# Designing a minibinder for a BadM/Rrf2 family regulator

The target is a BadM/Rrf2 family transcriptional regulator from Sporomusaceae.

Target sequence: MQFNQATDYAFRVIIHLAELPEGELANSQAIAEEQNIPIGFLQKIMRSLVKGELVKSYRGVDGGFVLATSAEKISLLDVIEVMEGPLDLQRCLKEESACTKGCNAKCPVHTSLAVIQANFTKALSEVNFAGLVGKYKEER

Starting binder sequence: SDDFARLSARSQRLLRREVRLLFGATPDEAGRGILLDHVEVAEIRLDIDYDRARRRGASPARIARIERLQAAAAQARRELLQ

A model of the two together, with the target as the first chain:
Amino acid sequence: MQFNQATDYAFRVIIHLAELPEGELANSQAIAEEQNIPIGFLQKIMRSLVKGELVKSYRGVDGGFVLATSAEKISLLDVIEVMEGPLDLQRCLKEESACTKGCNAKCPVHTSLAVIQANFTKALSEVNFAGLVGKYKEER
Amino acid sequence: SDDFARLSARSQRLLRREVRLLFGATPDEAGRGILLDHVEVAEIRLDIDYDRARRRGASPARIARIERLQAAAAQARRELLQ
């Protein structure tokens, strides 16, 4: 499985915002410069994150962006689903055609892969950005 | 939010219908295994949805709807394991 580049940048954006000092907002230009993200691309990512309610936007002279909720409440899955939509790990089955009988719901291979996909999705939901930020701080 | 509840109810009806279509009213062991996989997928998805809703302060009504769906999935599992 491979996530698109926008998703990788979105992870960096969420970490950047999670590390902001209390009460501080970040503007797009500052994020783009620090994270080496082209500003036009960053603006698209920020729109998605605001629409997905992971980031809040404040207008005005002192405006900018912050996390919409604490980093503890934002999972890898939350960001992935905003940027990619619902995960679908069964692309290889779609390309090979499902069962030649056309009965995916009855196919034990298909249902076994569906269980694996569900567990993979669950694992992504269990990793939050507070924990990820904390790992960086533990390195010496 | 009513759309989410309708989709979940539809999924439950489809699960029960699939039992009857595949194996009659009481599935054999192979059919039971397939249906248990469908129930497990549903239970995992509901657990993810429950945790997300709680983290985001969803309304008590939304939480209760997810809990009812979790109970329905648990009931379906119990029936398949008889």

All structures and outcomes here are predictions from a structural model, plausible but untested by experiment.

## Candidate 1

What happens with glutamate in place of the binder's Ile48 and methionine in place of its Arg52?

The pair is predicted to destabilize the complex severely, leaving no reliable binding arrangement. Both positions lie in helix 2. Ile48 rests against the target's Leu77, Thr121, Lys122 and Ser125, while Arg52 forms salt bridges with its Asp78 and Glu81. Putting a charge into a packed site and removing one beside acidic partners could each be costly, but their effects cannot be separated.

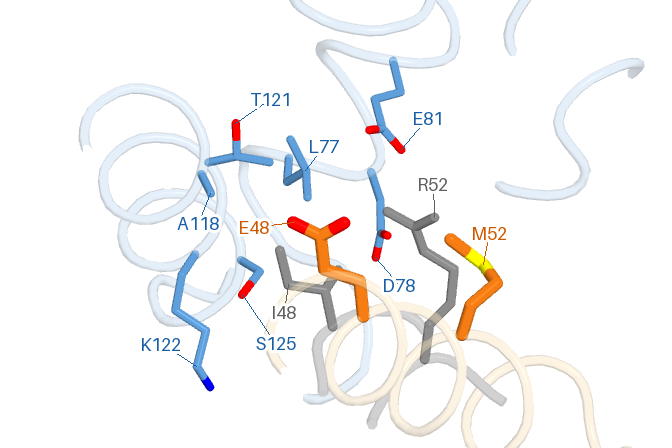
Glutamate at 48 and methionine at 52, overlaid on the earlier pose near Leu77, Asp78, Glu81 and Lys122, with old side chains gray, new ones orange and target residues blue. These views use one predicted model apiece and draw its polar contacts as dashes; the discussion ignores those that don't recur across predictions.

## Candidate 2

How does the binder fare with arginine in place of His38 in helix 2?

This mutation is expected to reduce affinity. The histidine hydrogen-bonds to the backbone of the target's Ala105 and touches both that residue and Thr111. Arginine keeps only the Thr111 contact, and the binder shifts. Although it can donate hydrogen bonds, it may be too long to make this one.

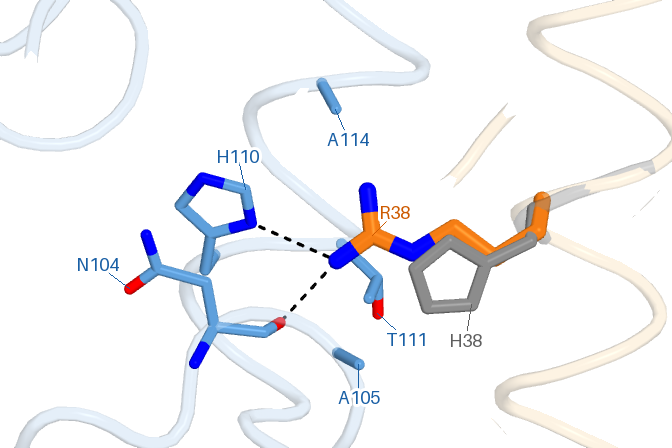
Arginine in place of His38, near the target's Ala105 and Thr111.

## Candidate 3

What about isoleucine in place of His38?

The complex is predicted to be greatly destabilized, and the binder can no longer be placed with confidence. Isoleucine's side chain cannot hydrogen-bond to the target's Ala105 backbone. Together with the arginine result, this suggests that the site depends on a polar group held at the right distance.

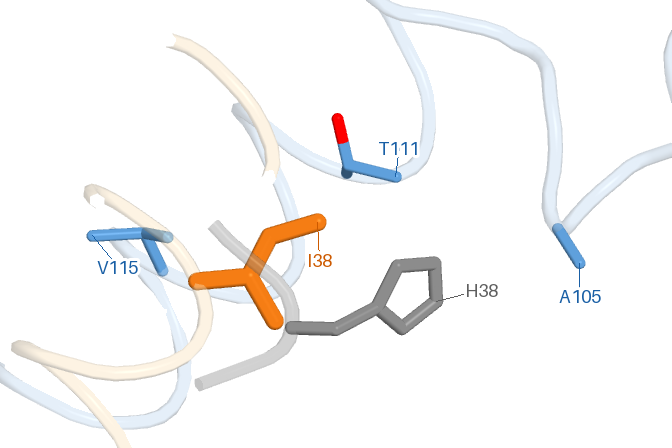
Isoleucine in place of His38, overlaid on the earlier pose beside the target's Ala105, Thr111 and Val115.

## Candidate 4

What follows from leucine in place of Asp37 together with tyrosine in place of His38?

A large drop in affinity is expected. These helix 2 neighbors originally hydrogen-bond to the target's Thr111 and Ala105 backbone, respectively. The mutated binder docks differently, with Leu37 against the target's Phe11, Ile15, Leu76, Phe129 and Leu132, and Tyr38 hydrogen-bonded to its Asp8. The new hydrophobic contacts apparently do not compensate for the original site, though neither mutation can be blamed alone.

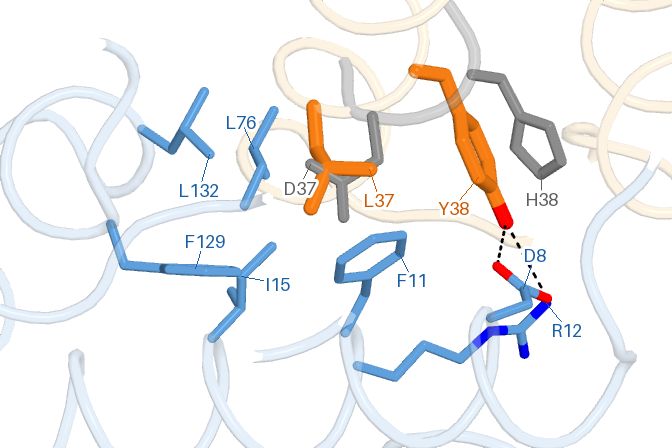
Leucine at 37 and tyrosine at 38 near the target's Asp8, Phe11, Ile15 and Phe129, with the old binder overlaid on the new pose.

## Candidate 5

What is the effect of aspartate in place of Glu18 and asparagine in place of Glu40?

Predicted affinity stays about the same, and the starting binder remains the best design so far. Glu18, in helix 1, only grazes the target's Ala105 and Lys106, and aspartate makes no lasting contact. In helix 2, the shorter Asn40 loosens the contact with the target's Val115. Both original contacts seem peripheral.

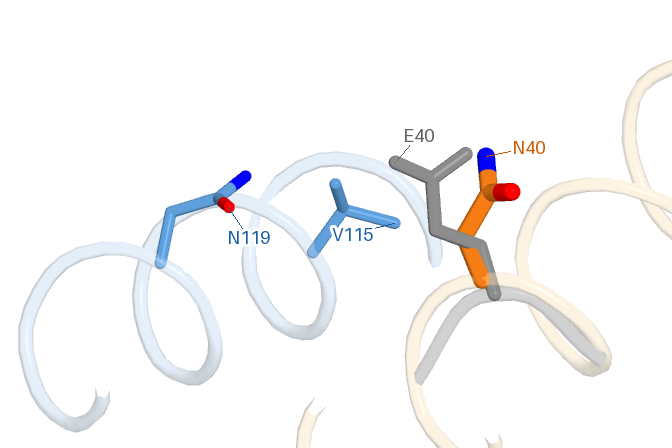
Asparagine in place of Glu40, near the target's Val115 and Asn119.

## Candidate 6

How does helix 2 respond to tyrosine in place of Asp47 and isoleucine in place of Arg56?

Little change in stability is predicted. Asp47's salt bridge to the target's Lys122 gives way to a tyrosine that lies against that lysine and hydrogen-bonds to the target's Glu126. The binder's Ile44 also reaches Lys122, while position 56 loses its salt bridge to the target's Asp78. Either gains offset losses, or the original bridges contribute little.

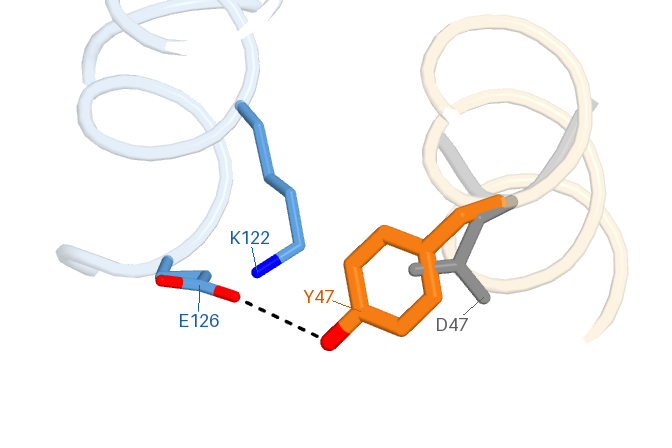
Tyrosine in place of Asp47, with the target's Lys122 and Glu126.

## Candidate 7

What does tryptophan in place of Glu18 do in helix 1?

It is predicted to stabilize the complex, making this the best design so far, and it is carried forward. Yet tryptophan has no persistent target contact, not even glutamate's faint ones. Instead the binder shifts: its Phe23 meets the target's Asn104 and Ala105, and its Ile34 gains the contact with the target's Thr111 that His38 loses. Since aspartate here brought no gain in candidate 5, the benefit may come from the bulky ring altering how the binder sits, rather than from simply trimming a weak contact.

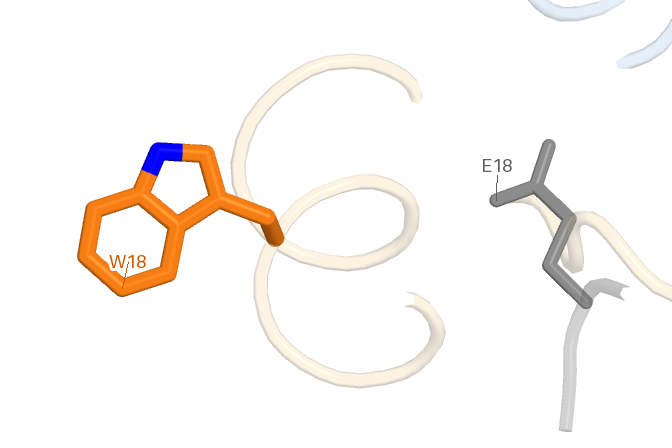
Tryptophan in place of Glu18, with the old binder overlaid on the new pose and no target residue close enough to show.

## Candidate 8

What comes of glycine in place of Ala25, in the loop after helix 1?

Affinity is expected to fall relative to the best design so far. Alanine touches the target's Gly102, and glycine loses that contact. The binder also gives up the newly gained Phe23 and Ile34 contacts, while His38 returns to the target's Thr111. The methyl group may help seat the loop, or glycine may make it too flexible.

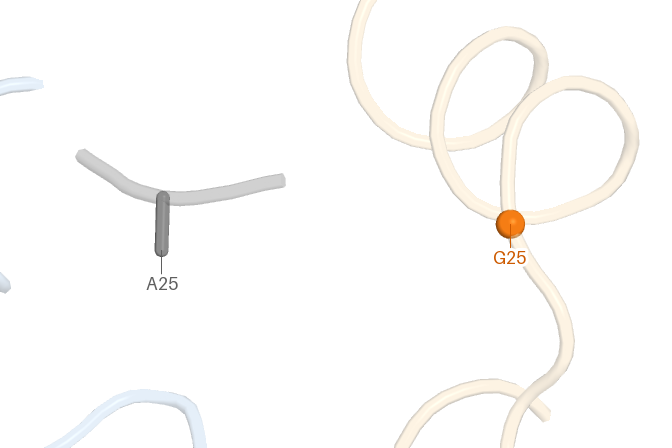
Glycine in place of Ala25, with the old binder overlaid on the new pose and no target residue within drawing range.

## Candidate 9

Does lysine in place of Arg56 make a difference?

The predicted stability of the complex hardly changes. Lysine keeps the positive charge at this end of helix 2 but loses the salt bridge to the target's Asp78. As in candidate 6, that bridge looks dispensable, perhaps because the binder's Arg52 and Arg55 already engage the same aspartate.

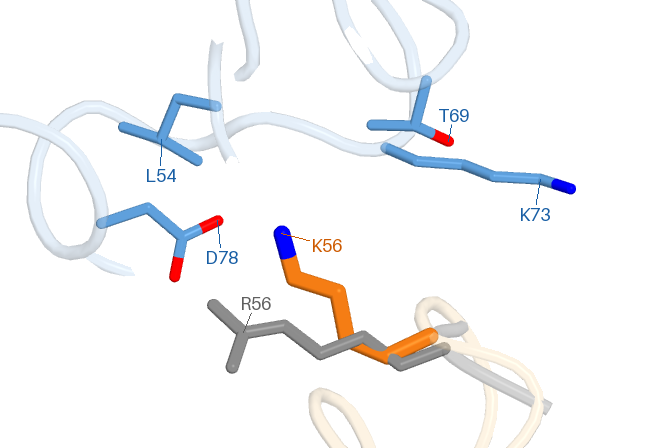
Lysine in place of Arg56, near the target's Lys73 and Asp78.

## Candidate 10

How does leucine in place of Ile48 compare?

It is predicted to destabilize the complex. Leucine keeps isoleucine's current contacts with the target's Thr121, Lys122 and Ser125 and also reaches its Leu77, while the binder's Ile44 gains the target's Asn119 and Lys122. These added contacts do not explain the setback. The side chains are the same size but branch differently, so exact shape may matter.

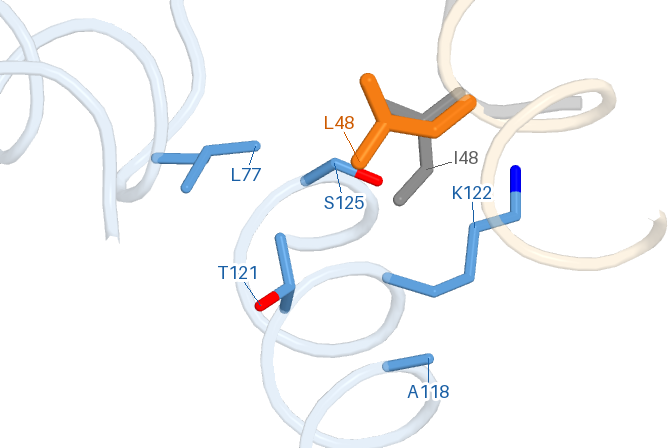
Leucine in place of Ile48, among the target's Leu77, Thr121, Lys122 and Ser125.

## Candidate 11

What results from proline in place of Ala30 and aspartate in place of Ala72?

Affinity is expected to remain much as it was. Neither alanine has a lasting target contact. Pro30, in the loop, brushes the target's Lys106, while Asp72 in helix 3 stays clear. The binder's Ala25 gains the target's Lys101, and its Pro27 gains Ala105 and Lys106, but His38 no longer nestles against Ala105. The contacts seem to be redistributed without net benefit.

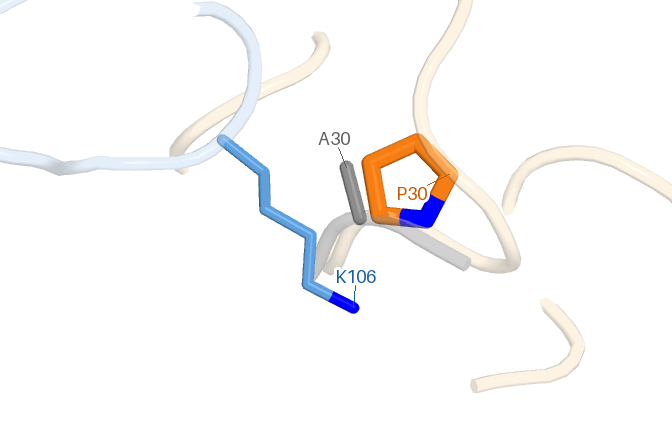
Proline in place of Ala30, beside the target's Lys106.

## Candidate 12

What happens in the same loop with histidine in place of Glu29?

The complex is predicted to be about as stable as before. Glutamate forms a salt bridge with the target's Lys106, which histidine only skims. However, the backbone of the binder's Asp28 picks up a hydrogen bond to that lysine, possibly making up the difference.

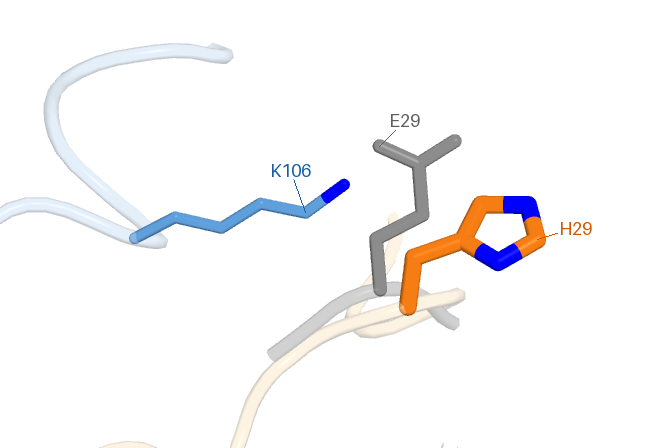
Histidine in place of Glu29, beside the target's Lys106.

## Candidate 13

What is the result of valine in place of Ile34, early in helix 2?

Expected affinity is essentially unchanged. Valine is a carbon smaller but similarly branched and nonpolar, and it keeps the contacts with the target's Lys106, Pro108 and Thr111. The extra carbon appears unnecessary here.

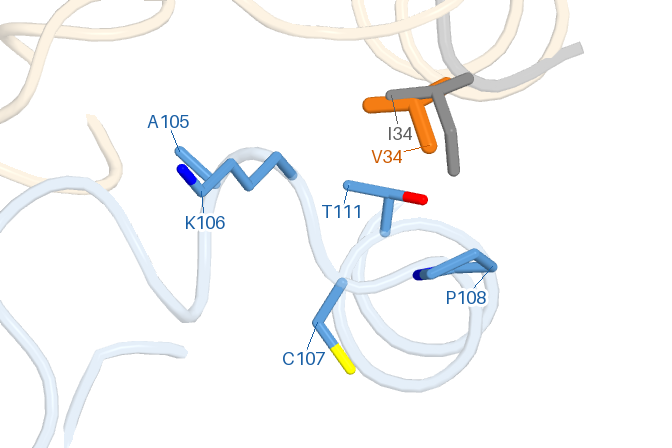
Valine in place of Ile34, near the target's Lys106, Pro108 and Thr111.

## Candidate 14

How does the design fare with histidine in place of Ile44 and valine in place of Ile48?

These mutations are expected to reduce affinity sharply, and no dependable pose emerges. On helix 2, Ile44 covers the target's Ala118, and Ile48 sits against its Thr121, Lys122 and Ser125. A polar ring may suit the alanine poorly, and valine may underfill the neighboring site, but their individual roles are unresolved.

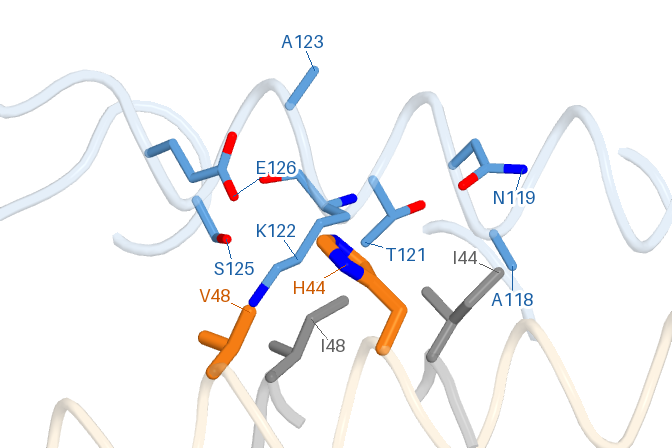
Histidine at 44 and valine at 48, overlaid on the earlier pose near the target's Ala118, Thr121, Lys122 and Ser125.

## Candidate 15

What does phenylalanine in place of Leu21 do in helix 1?

It is predicted to destabilize the complex substantially. Neither side chain touches the target consistently in this comparison, so the effect is probably indirect, with the ring disturbing the binder's own packing. The pose shifts, and the binder's His38, Val41 and Ile48 gain the target's Thr111, Ala118 and Leu77, respectively. As in candidate 8, however, Phe23 leaves the target's Asn104 and Ala105, and Ile34 leaves its Thr111.

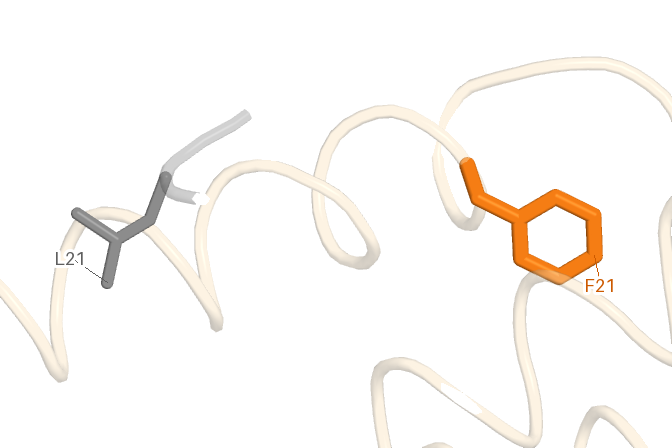
Phenylalanine in place of Leu21, with the old binder overlaid on the new pose and no target residue near enough to appear.

## Candidate 16

What is the outcome with aspartate in place of Glu29 and glutamate in place of Leu81?

The pair is expected to enhance affinity, and both mutations are kept. The shorter Asp29 preserves the loop's salt bridge to the target's Lys106 and now also lies snugly against it. Position 81, in helix 3, has no regular target contact before or after, though glutamate could suit an exposed surface better than leucine. Neither mutation was tried alone, so the credit cannot be assigned.

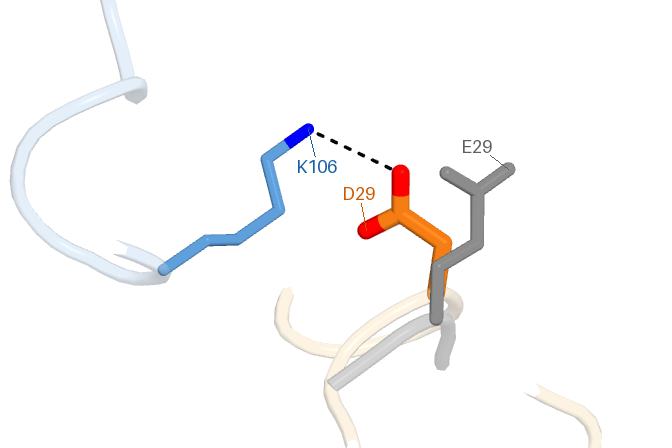
Aspartate in place of Glu29, beside the target's Lys106.

## The resulting design

The best design overall is candidate 16, with tryptophan in place of Glu18, aspartate in place of Glu29 and glutamate in place of Leu81. It is predicted to form a far more stable complex than the starting binder, with a confidently modelled interface.

Final binder sequence: SDDFARLSARSQRLLRRWVRLLFGATPDDAGRGILLDHVEVAEIRLDIDYDRARRRGASPARIARIERLQAAAAQARRELEQ

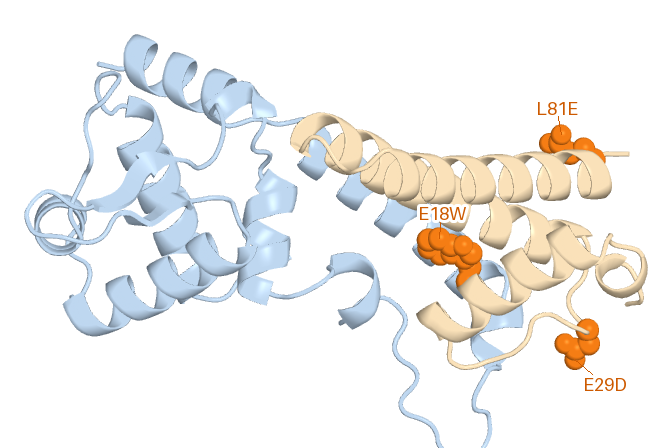
The final complex, with the target pale blue, the binder pale orange and the mutated side chains as orange spheres.

## What this target wants from a binder

The predictions favor an interface carried by the binder's helix 2. At one end, they favor His38 for its hydrogen bond to the target's Ala105 backbone, Asp37 facing Thr111, and isoleucine or valine at 34 against Pro108. In the middle, nonpolar Val41, Ile44 and Ile48 cover the target helix from Ala114 to Lys122. Charges complete the surface: the binder's Asp51 pairs with the target's Lys122, and its Arg45, Arg52 and Arg55 meet the acidic patch of Asp78, Glu81 and Asp88. Several of these binder residues were never mutated alone, so their importance is inferred from contacts. Positions 40, 47 and 56 appear tolerant.

Outside helix 2, the predictions favor tryptophan at 18, apparently for seating Phe23 against the target's Asn104 and Ala105, and alanine at 25 against its Gly102. The binder's Leu21 and Leu22 touch the target's Leu89 in the final model. Aspartate at 29, facing the target's Lys106, is favored in combination with glutamate at 81.

The predictions argue against replacing His38 or Ile48, since every candidate that did so fared worse, and against glycine at 25 or phenylalanine at 21. Extra contacts alone do not guarantee higher predicted affinity.